Mutating an antibody against the flagellar secretion chaperone FliS

The starting design is an antibody Fv that sits against a helical face of FliS, a flagellar secretion chaperone from Methylococcaceae. Structures and effects on binding are all computed predictions, not measurements.

Target: MSPSRHALNEYRQTTIDAGAAYADPHTLITMLFGGLQERLAIAKGAMLRQDWGKKGEAIGKAIDIVAYLQACLDKEKGGELAENLDALYDYIVKCLLAASTQNMPESIDEVSGLVREIEQAWAAIREVANKHEAPATMGLRA

Starting design: VH: QVQLVQSGAEVKKPGASVKVSCKASGYFLSLLNINWVRQAPGQGLEWMGEINMNSGNTYYDEKFQGRVTMTRDTSISTAYMELSRLRSDDTAVYYCARSYWYYPSSFDYWGQGTTVTVSS VL: DIQMTQSPSFLSASVGDRVTITCRASQSISSALAWYQQKPEKAPKRLIYKASKLASGVPSRFSGSGSGTEFTLTISSLQPEDFATYYCQQYNELPLTFGQGTKLEIK

The predicted pose of the binder on its target:
Amino acid sequence: MSPSRHALNEYRQTTIDAGAAYADPHTLITMLFGGLQERLAIAKGAMLRQDWGKKGEAIGKAIDIVAYLQACLDKEKGGELAENLDALYDYIVKCLLAASTQNMPESIDEVSGLVREIEQAWAAIREVANKHEAPATMGLRA
Amino acid sequence: QVQLVQSGAEVKKPGASVKVSCKASGYFLSLLNINWVRQAPGQGLEWMGEINMNSGNTYYDEKFQGRVTMTRDTSISTAYMELSRLRSDDTAVYYCARSYWYYPSSFDYWGQGTTVTVSS
Amino acid sequence: DIQMTQSPSFLSASVGDRVTITCRASQSISSALAWYQQKPEKAPKRLIYKASKLASGVPSRFSGSGSGTEFTLTISSLQPEDFATYYCQQYNELPLTFGQGTKLEIK
Repeated sequence: MSPSRHALNEYRQTTIDAGAAYADPHTLITMLFGGLQERLAIAKGAMLRQDWGKKGEAIGKAIDIVAYLQACLDKEKGGELAENLDALYDYIVKCLLAASTQNMPESIDEVSGLVREIEQAWAAIREVANKHEAPATMGLRA
Repeated sequence: QVQLVQSGAEVKKPGASVKVSCKASGYFLSLLNINWVRQAPGQGLEWMGEINMNSGNTYYDEKFQGRVTMTRDTSISTAYMELSRLRSDDTAVYYCARSYWYYPSSFDYWGQGTTVTVSS
Repeated sequence: DIQMTQSPSFLSASVGDRVTITCRASQSISSALAWYQQKPEKAPKRLIYKASKLASGVPSRFSGSGSGTEFTLTISSLQPEDFATYYCQQYNELPLTFGQGTKLEIK
């Protein structure tokens, strides 16, 4: 079993407890981006305090959220957009691993910026989807 | 919609400079490299260089080093290419094209091209 | 720098023919190879990326193959609208480089 599937089950449980059972798929993904940003902030703060245990935990959970978002991609139906996002999530995980091993808080800021780019695109797609246009432009599975 | 829209045609004299703009629209605009490619009449495509829309970092082909300057304005998602000390053999169509900077990436979309004519 | 050499430089064929254009890289570029189509007085349009993947909106009669140093673009049944110049491009490393082009004329 891959580590991403184990972490996915743990994250799903937390999300369900927070009320994801009544959220539409776009709202669920938005909540995941929020959780990711929260974990990044915790990791950066822990790095600055030299709290290595909390840093490792927060980065691990951040990577688990990224793995979940990446696993949601439908690379067969999502076309090149899904491929681009898959490569971007790979890059983000690489940055987080490097940030953890080298204790580079600047790398956390870089990742947070990349996540914000995806968040903003996702919010714009949700607005278009509410007007019955291309809801699959982000390459996510239905 | 994903688009690259370039500034209009230019006529210049030898020794002048030209600055061409390329405005990107769509999503993930800070994740782009903007590439500049020129094509002289009847000739093939010639890559000039790239600019990272996020960092502003540039890489120029050796052929243009010292004469080309690429810049960007992140607030309007626009890249610029300035070519100085123009010569008649700089007469060409100048294209911008987009790629991604975080992995090896081809050019998924091209601008419409900007004709630059250098004549006395 | 990686030199890209296309063959042939010029090709004439009839509607319905199968057409193959080749591209050779001076050193391995793995699968970092794209094909572009350019019609007169128009911007290039990407047909193929990663050597073999069809770009969105491109007709299925176009296909690409190869890896390393040898690549091909195939048009399985040539149509009148396929009259154009075709360029390969490596994007494995900077500086990015294009082949010299193949002009395809329809008889």

Numbering is sequential along each chain. In CDR-H1, heavy Tyr27 and Phe28 lie around target Ala121, and heavy Ser30 hydrogen-bonds to target Glu117. In CDR-H3, heavy Tyr100, Trp101, Tyr102 and Tyr103 cover target Asn84, Ala87, Leu88, Tyr91 and Leu114. Light Arg46, Tyr49 and Lys53 meet target Glu80 and Glu83. Each candidate is compared with the parent, the best design so far.

1. What happens on mutating heavy tyrosine 27 to leucine and phenylalanine 28 to tryptophan? Predicted binding is about unchanged, and the parent stays. Leu27 gives up the tyrosine's contacts with target Ala121 and Ile125, while Trp28 trades target Glu117 and Ile118 for Leu81 and Met138. The larger ring may offset the lost packing.

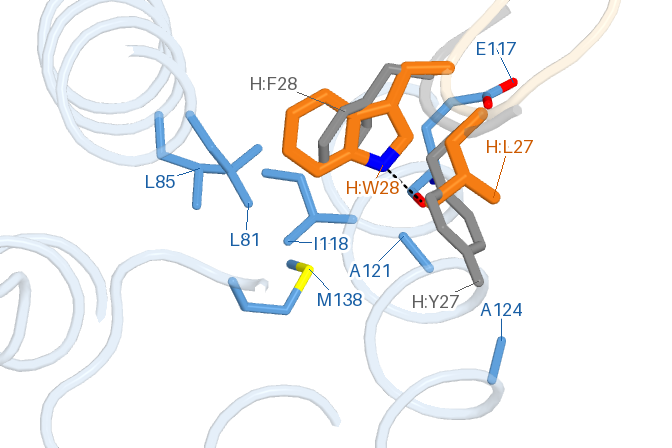
Heavy Leu27 and Trp28 near target Leu81, Leu85 and Ala121, with old side chains gray, new ones orange and target residues blue. Dashes in these pictures mark polar contacts in a single prediction; a bond that most other predictions lack is treated as absent in the text.

2. What follows from heavy tyrosine 102 to arginine with light lysine 53 to phenylalanine? The modelled interaction gets much weaker. Tyr102 hydrogen-bonds to the backbone of target Asn84 and rests against Ala87, Leu88 and Tyr91; light Lys53 forms a salt bridge with target Glu83. The candidate cannot be placed reliably, perhaps because it brings charge to a nonpolar patch and removes it from an acidic one.

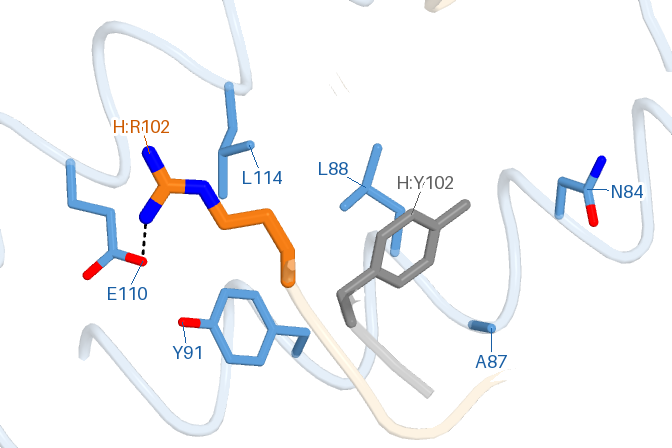
Heavy tyrosine 102 to arginine, with target Asn84, Ala87, Leu88 and Tyr91.

3. How do heavy leucine 29 to isoleucine and serine 30 to asparagine fare? Predicted binding stays level, so the parent is kept. Position 29 still only grazes target Glu117, and Asn30, a donor like serine, preserves the hydrogen bond to it while adding some packing.

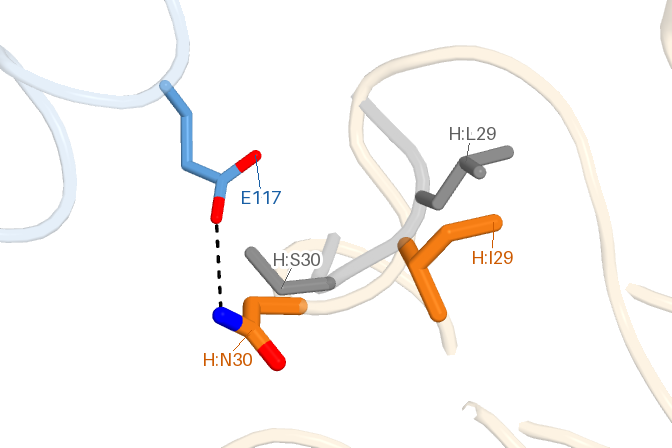
Heavy Ile29 and Asn30 beside target Glu117.

4. What about heavy phenylalanine 28 to leucine and serine 30 to histidine? This is a poorer predicted binder, with an uncertain placement. Leucine may not fill the ring's space among target Leu85, Glu117, Ile118 and Ala121, or histidine may fail to reproduce serine's bond to Glu117.

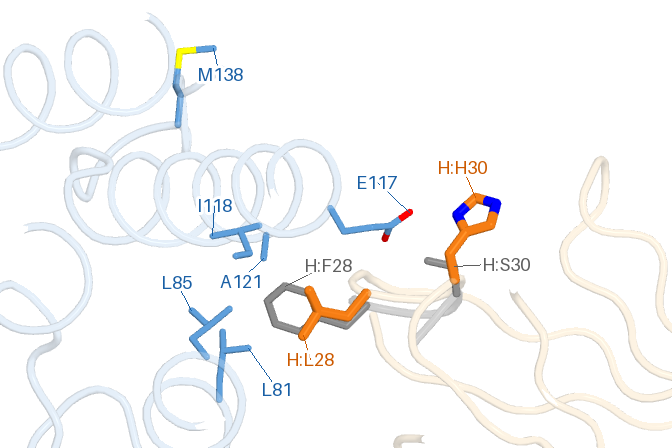
Heavy Leu28 and His30 with target Leu85, Glu117, Ile118 and Ala121.

5. What is the effect of heavy serine 30 to asparagine with tyrosine 100 to asparagine? Predicted binding is sharply reduced, and no dependable pose emerges. Since Asn30 is tolerated in candidate 3, the likelier cause is losing the Tyr100 ring against target Asn84.

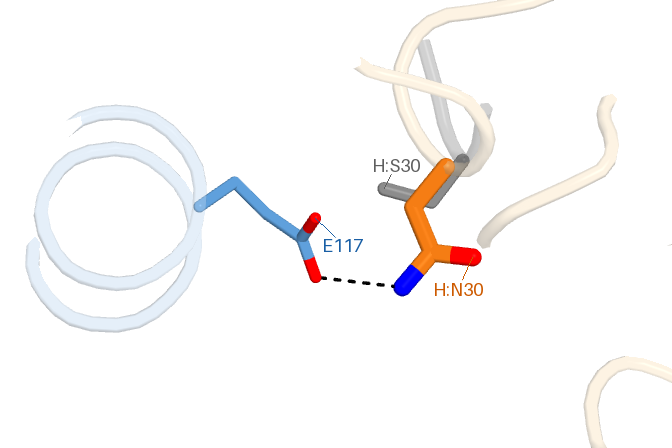
Heavy serine 30 to asparagine beside target Glu117.

6. How does the design respond to heavy tyrosine 102 to isoleucine and tyrosine 103 to phenylalanine? It is expected to be a much weaker binder. Its contacts are uncertain, but isoleucine lacks the broad ring that covers target Leu88 and Tyr91, and phenylalanine lacks the hydroxyl available for bonding to target Asn84. Either loss could matter.

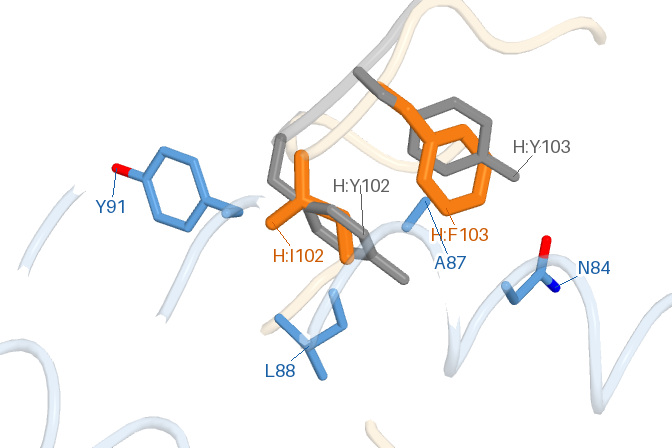
Heavy Ile102 and Phe103 laid onto the parent's pose, with target Asn84, Ala87, Leu88 and Tyr91.

7. What comes of heavy leucine 29 to phenylalanine with tyrosine 102 to valine? The predicted effect is strongly negative, leaving the pose unresolved. Leu29 hardly reaches the target, so suspicion falls on valine, which is probably too short to replace tyrosine's packing and its bond to the target backbone.

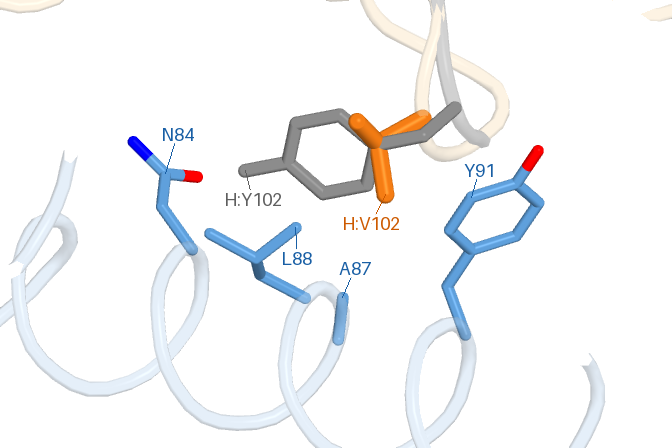
Heavy Val102 laid onto the parent's pose, with target Asn84, Ala87, Leu88 and Tyr91.

8. And heavy leucine 29 to phenylalanine with serine 30 to glycine? Predicted binding is improved, and this candidate becomes the parent. Phe29 still just brushes target Glu117, Gly30 bonds to that glutamate through its backbone, and heavy Leu31 gains contact with target Leu88. The loop may settle more closely, though neither mutation can be credited alone.

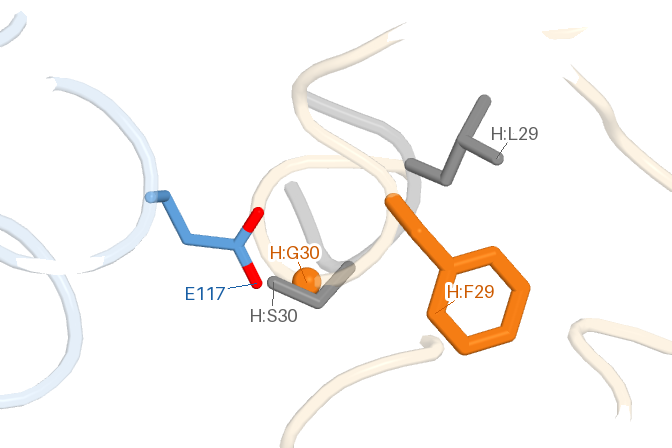
Heavy Phe29 and Gly30 beside target Glu117.

9. What do heavy tyrosine 103 to lysine and phenylalanine 107 to leucine do? They give a far poorer predicted binder with no trustworthy pose. In the parent, Tyr103 bonds to target Asn84 and touches Ala87, while Phe107 makes no lasting target contact. This pair alone cannot separate a direct loss from a change in loop support.

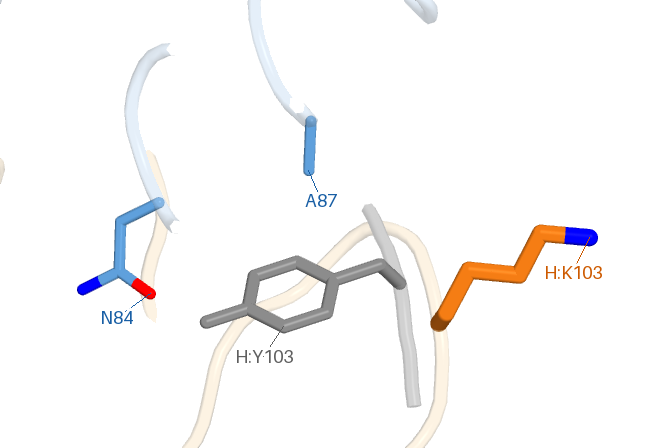
Heavy Lys103 laid onto the parent's pose, with target Asn84 and Ala87.

10. How about heavy tryptophan 101 to valine and tyrosine 103 to leucine? The modelled interaction weakens greatly, and the placement is unclear. Valine probably cannot span target Tyr91 and Leu114 as tryptophan does, and leucine's side chain cannot hydrogen-bond to target Asn84.

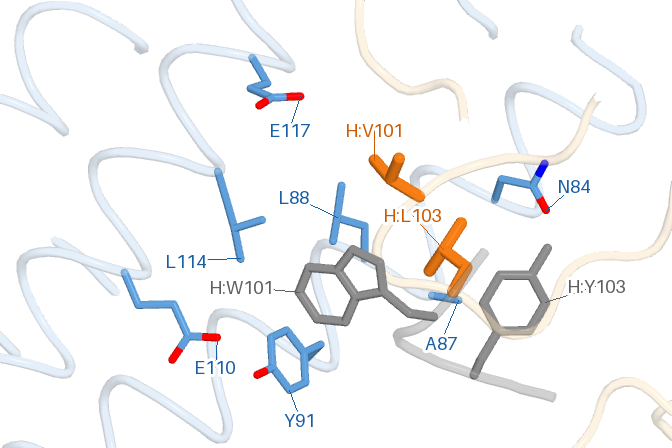
Heavy Val101 and Leu103 with target Asn84, Ala87, Tyr91 and Leu114.

11. What results from heavy isoleucine 34 to methionine with tyrosine 103 to lysine? The candidate is expected to be a much stronger binder and becomes the parent. Lys103, with its long hydrocarbon stem and polar tip, keeps tyrosine's bond to target Asn84 and its packing against Asn84 and Ala87. Position 34 still has no stable target contact, and heavy Phe28 loses touch with target Glu117, so the contacts do not explain the gain.

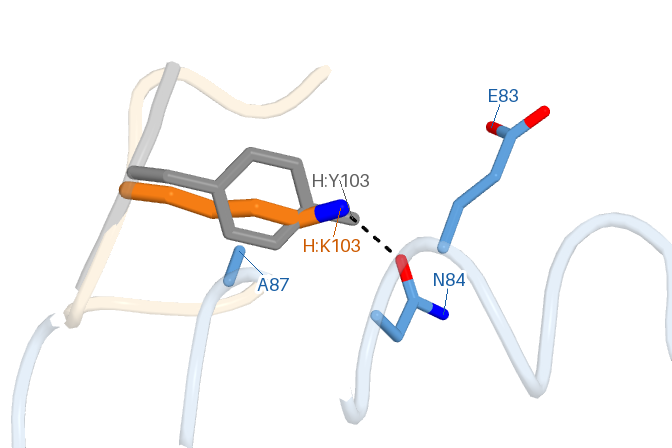
Heavy tyrosine 103 to lysine, with target Glu83, Asn84 and Ala87.

12. Where do heavy phenylalanine 107 to leucine and light glutamate 93 to serine lead? Predicted binding falls steeply, with no reliable pose, although neither original residue steadily touches the target. Heavy Leu107 is shared with candidate 9, suggesting that Phe107 supports the shape of CDR-H3.

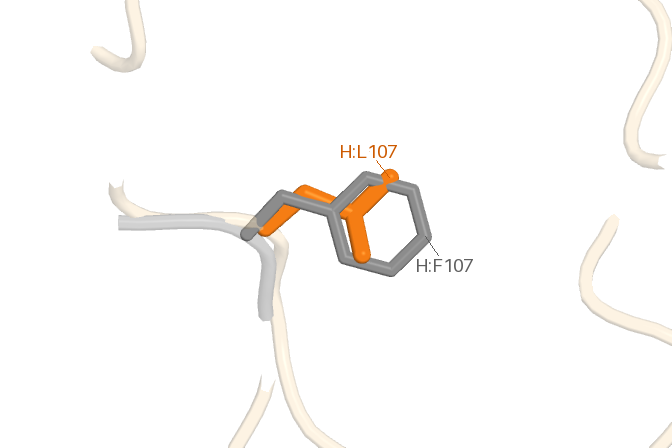
Heavy Leu107 laid onto the parent's pose, with no target residue close enough to draw.

13. What happens with heavy asparagine 54 to arginine and tyrosine 100 to proline? The predicted effect is large and negative. Unlike Asn54, Arg54 reaches target Leu114 and forms a salt bridge with Glu117, while Pro100 still meets target Asn84. But the pose shifts: heavy Trp101 trades target Leu114 for Leu88, and heavy Tyr102 loses Leu88 and bonds to Asn84's side chain instead of its backbone. New salt bridges, including light Lys50 to target Glu83, apparently do not compensate.

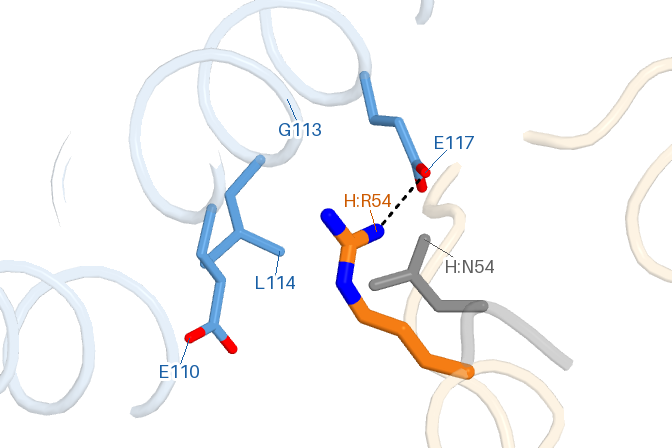
Heavy asparagine 54 to arginine, with target Glu110, Leu114 and Glu117.

14. How do heavy leucine 31 to tyrosine and light tyrosine 49 to aspartate fare? Predicted binding is greatly reduced, and the pose is undetermined. Tyrosine may crowd the space Leu31 occupies against target Leu88 and Glu117. Light Tyr49 lies against target Glu80 and bonds to Glu83, where aspartate would likely be repelled.

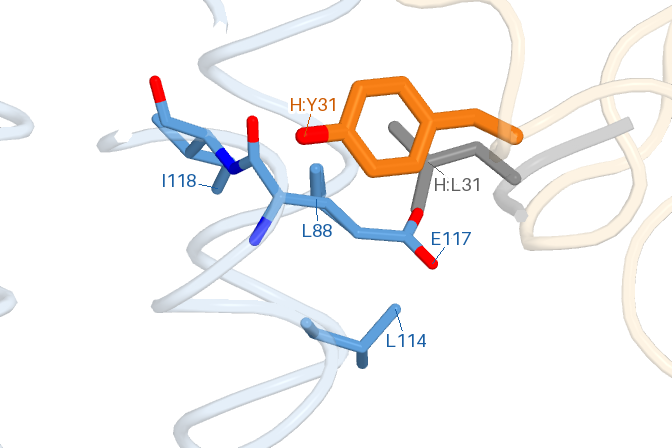
Heavy leucine 31 to tyrosine, with target Leu88, Leu114, Glu117 and Ile118.

15. What follows from heavy phenylalanine 28 to glycine and asparagine 57 to aspartate? This is a much poorer predicted binder, lacking a clear placement. Glycine removes the ring lying on target Leu81 and Ala121. Asn57 has no persistent contact, though added negative charge may also suit this acidic face poorly.

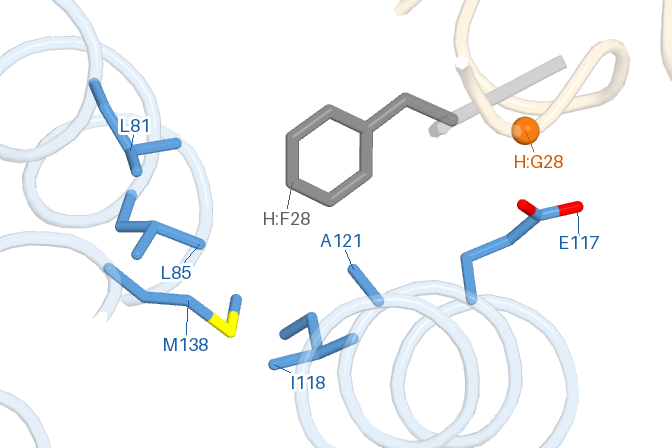
Heavy Gly28 laid onto the parent's pose, with target Leu81, Leu85 and Ala121.

16. What about heavy phenylalanine 29 to arginine and glycine 30 to tyrosine? The modelled interaction gets far weaker. Arg29 makes no steady contact, and Tyr30 exchanges the backbone bond to target Glu117 for packing against Gln120, Ala121 and Ala124. The antibody shifts, gaining some contacts but pulling heavy Tyr27, Phe28 and Leu31 off target Ala121, Leu81 and Leu88, respectively. Bulk at 30 or charge at 29 may displace the loop.

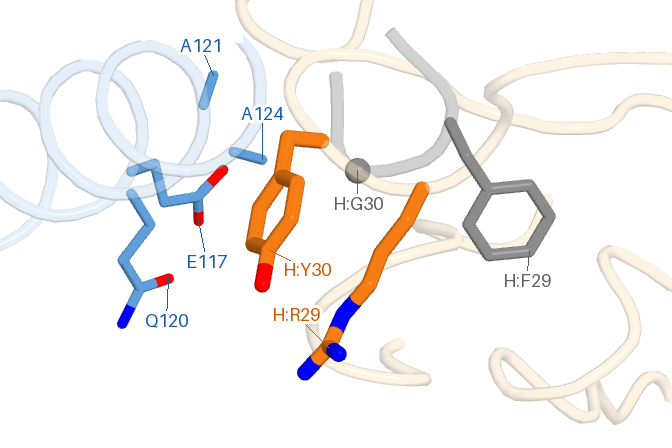
Heavy Arg29 and Tyr30 near target Glu117, Gln120, Ala121 and Ala124, with the parent laid onto the new pose.

The best design is candidate 11, a far better predicted binder than the start. It carries heavy leucine 29 to phenylalanine, serine 30 to glycine, isoleucine 34 to methionine and tyrosine 103 to lysine.

Final design: VH: QVQLVQSGAEVKKPGASVKVSCKASGYFFGLLNMNWVRQAPGQGLEWMGEINMNSGNTYYDEKFQGRVTMTRDTSISTAYMELSRLRSDDTAVYYCARSYWYKPSSFDYWGQGTTVTVSS VL: DIQMTQSPSFLSASVGDRVTITCRASQSISSALAWYQQKPEKAPKRLIYKASKLASGVPSRFSGSGSGTEFTLTISSLQPEDFATYYCQQYNELPLTFGQGTKLEIK

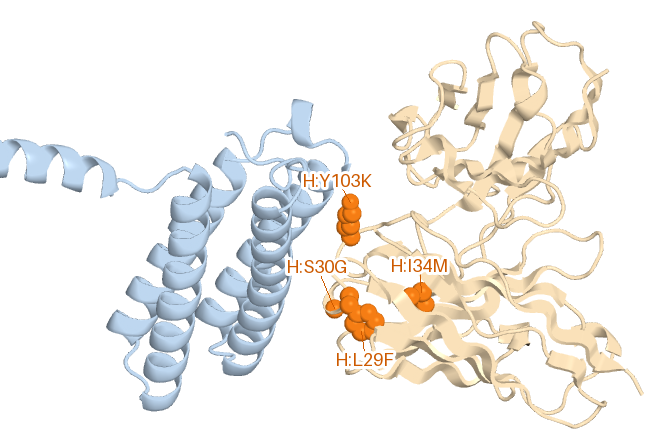
The final complex, with the target pale blue, the binder pale orange and side chains that differ from the start as orange spheres.

The predictions favor aromatic residues at heavy 100 to 102, covering target Asn84, Ala87, Leu88, Tyr91 and Leu114, and a long hydrogen-bond donor at heavy 103, best seen as lysine paired with heavy Met34. In CDR-H1 they favor a large ring at 28 near target Leu81 and Ala121, the Phe29 and Gly30 pair beside target Glu117, and Leu31 against target Leu88. Light Arg46, Tyr49 and Lys53 supply positive charge and hydrogen bonding for target Glu80 and Glu83.

Because the mutations come in pairs, these preferences are inferences. They argue against replacing the rings at heavy 28, 100 to 102 or 107 with nonaromatic residues, putting a bulky ring at heavy 30, or facing the target's glutamates with an acidic side chain.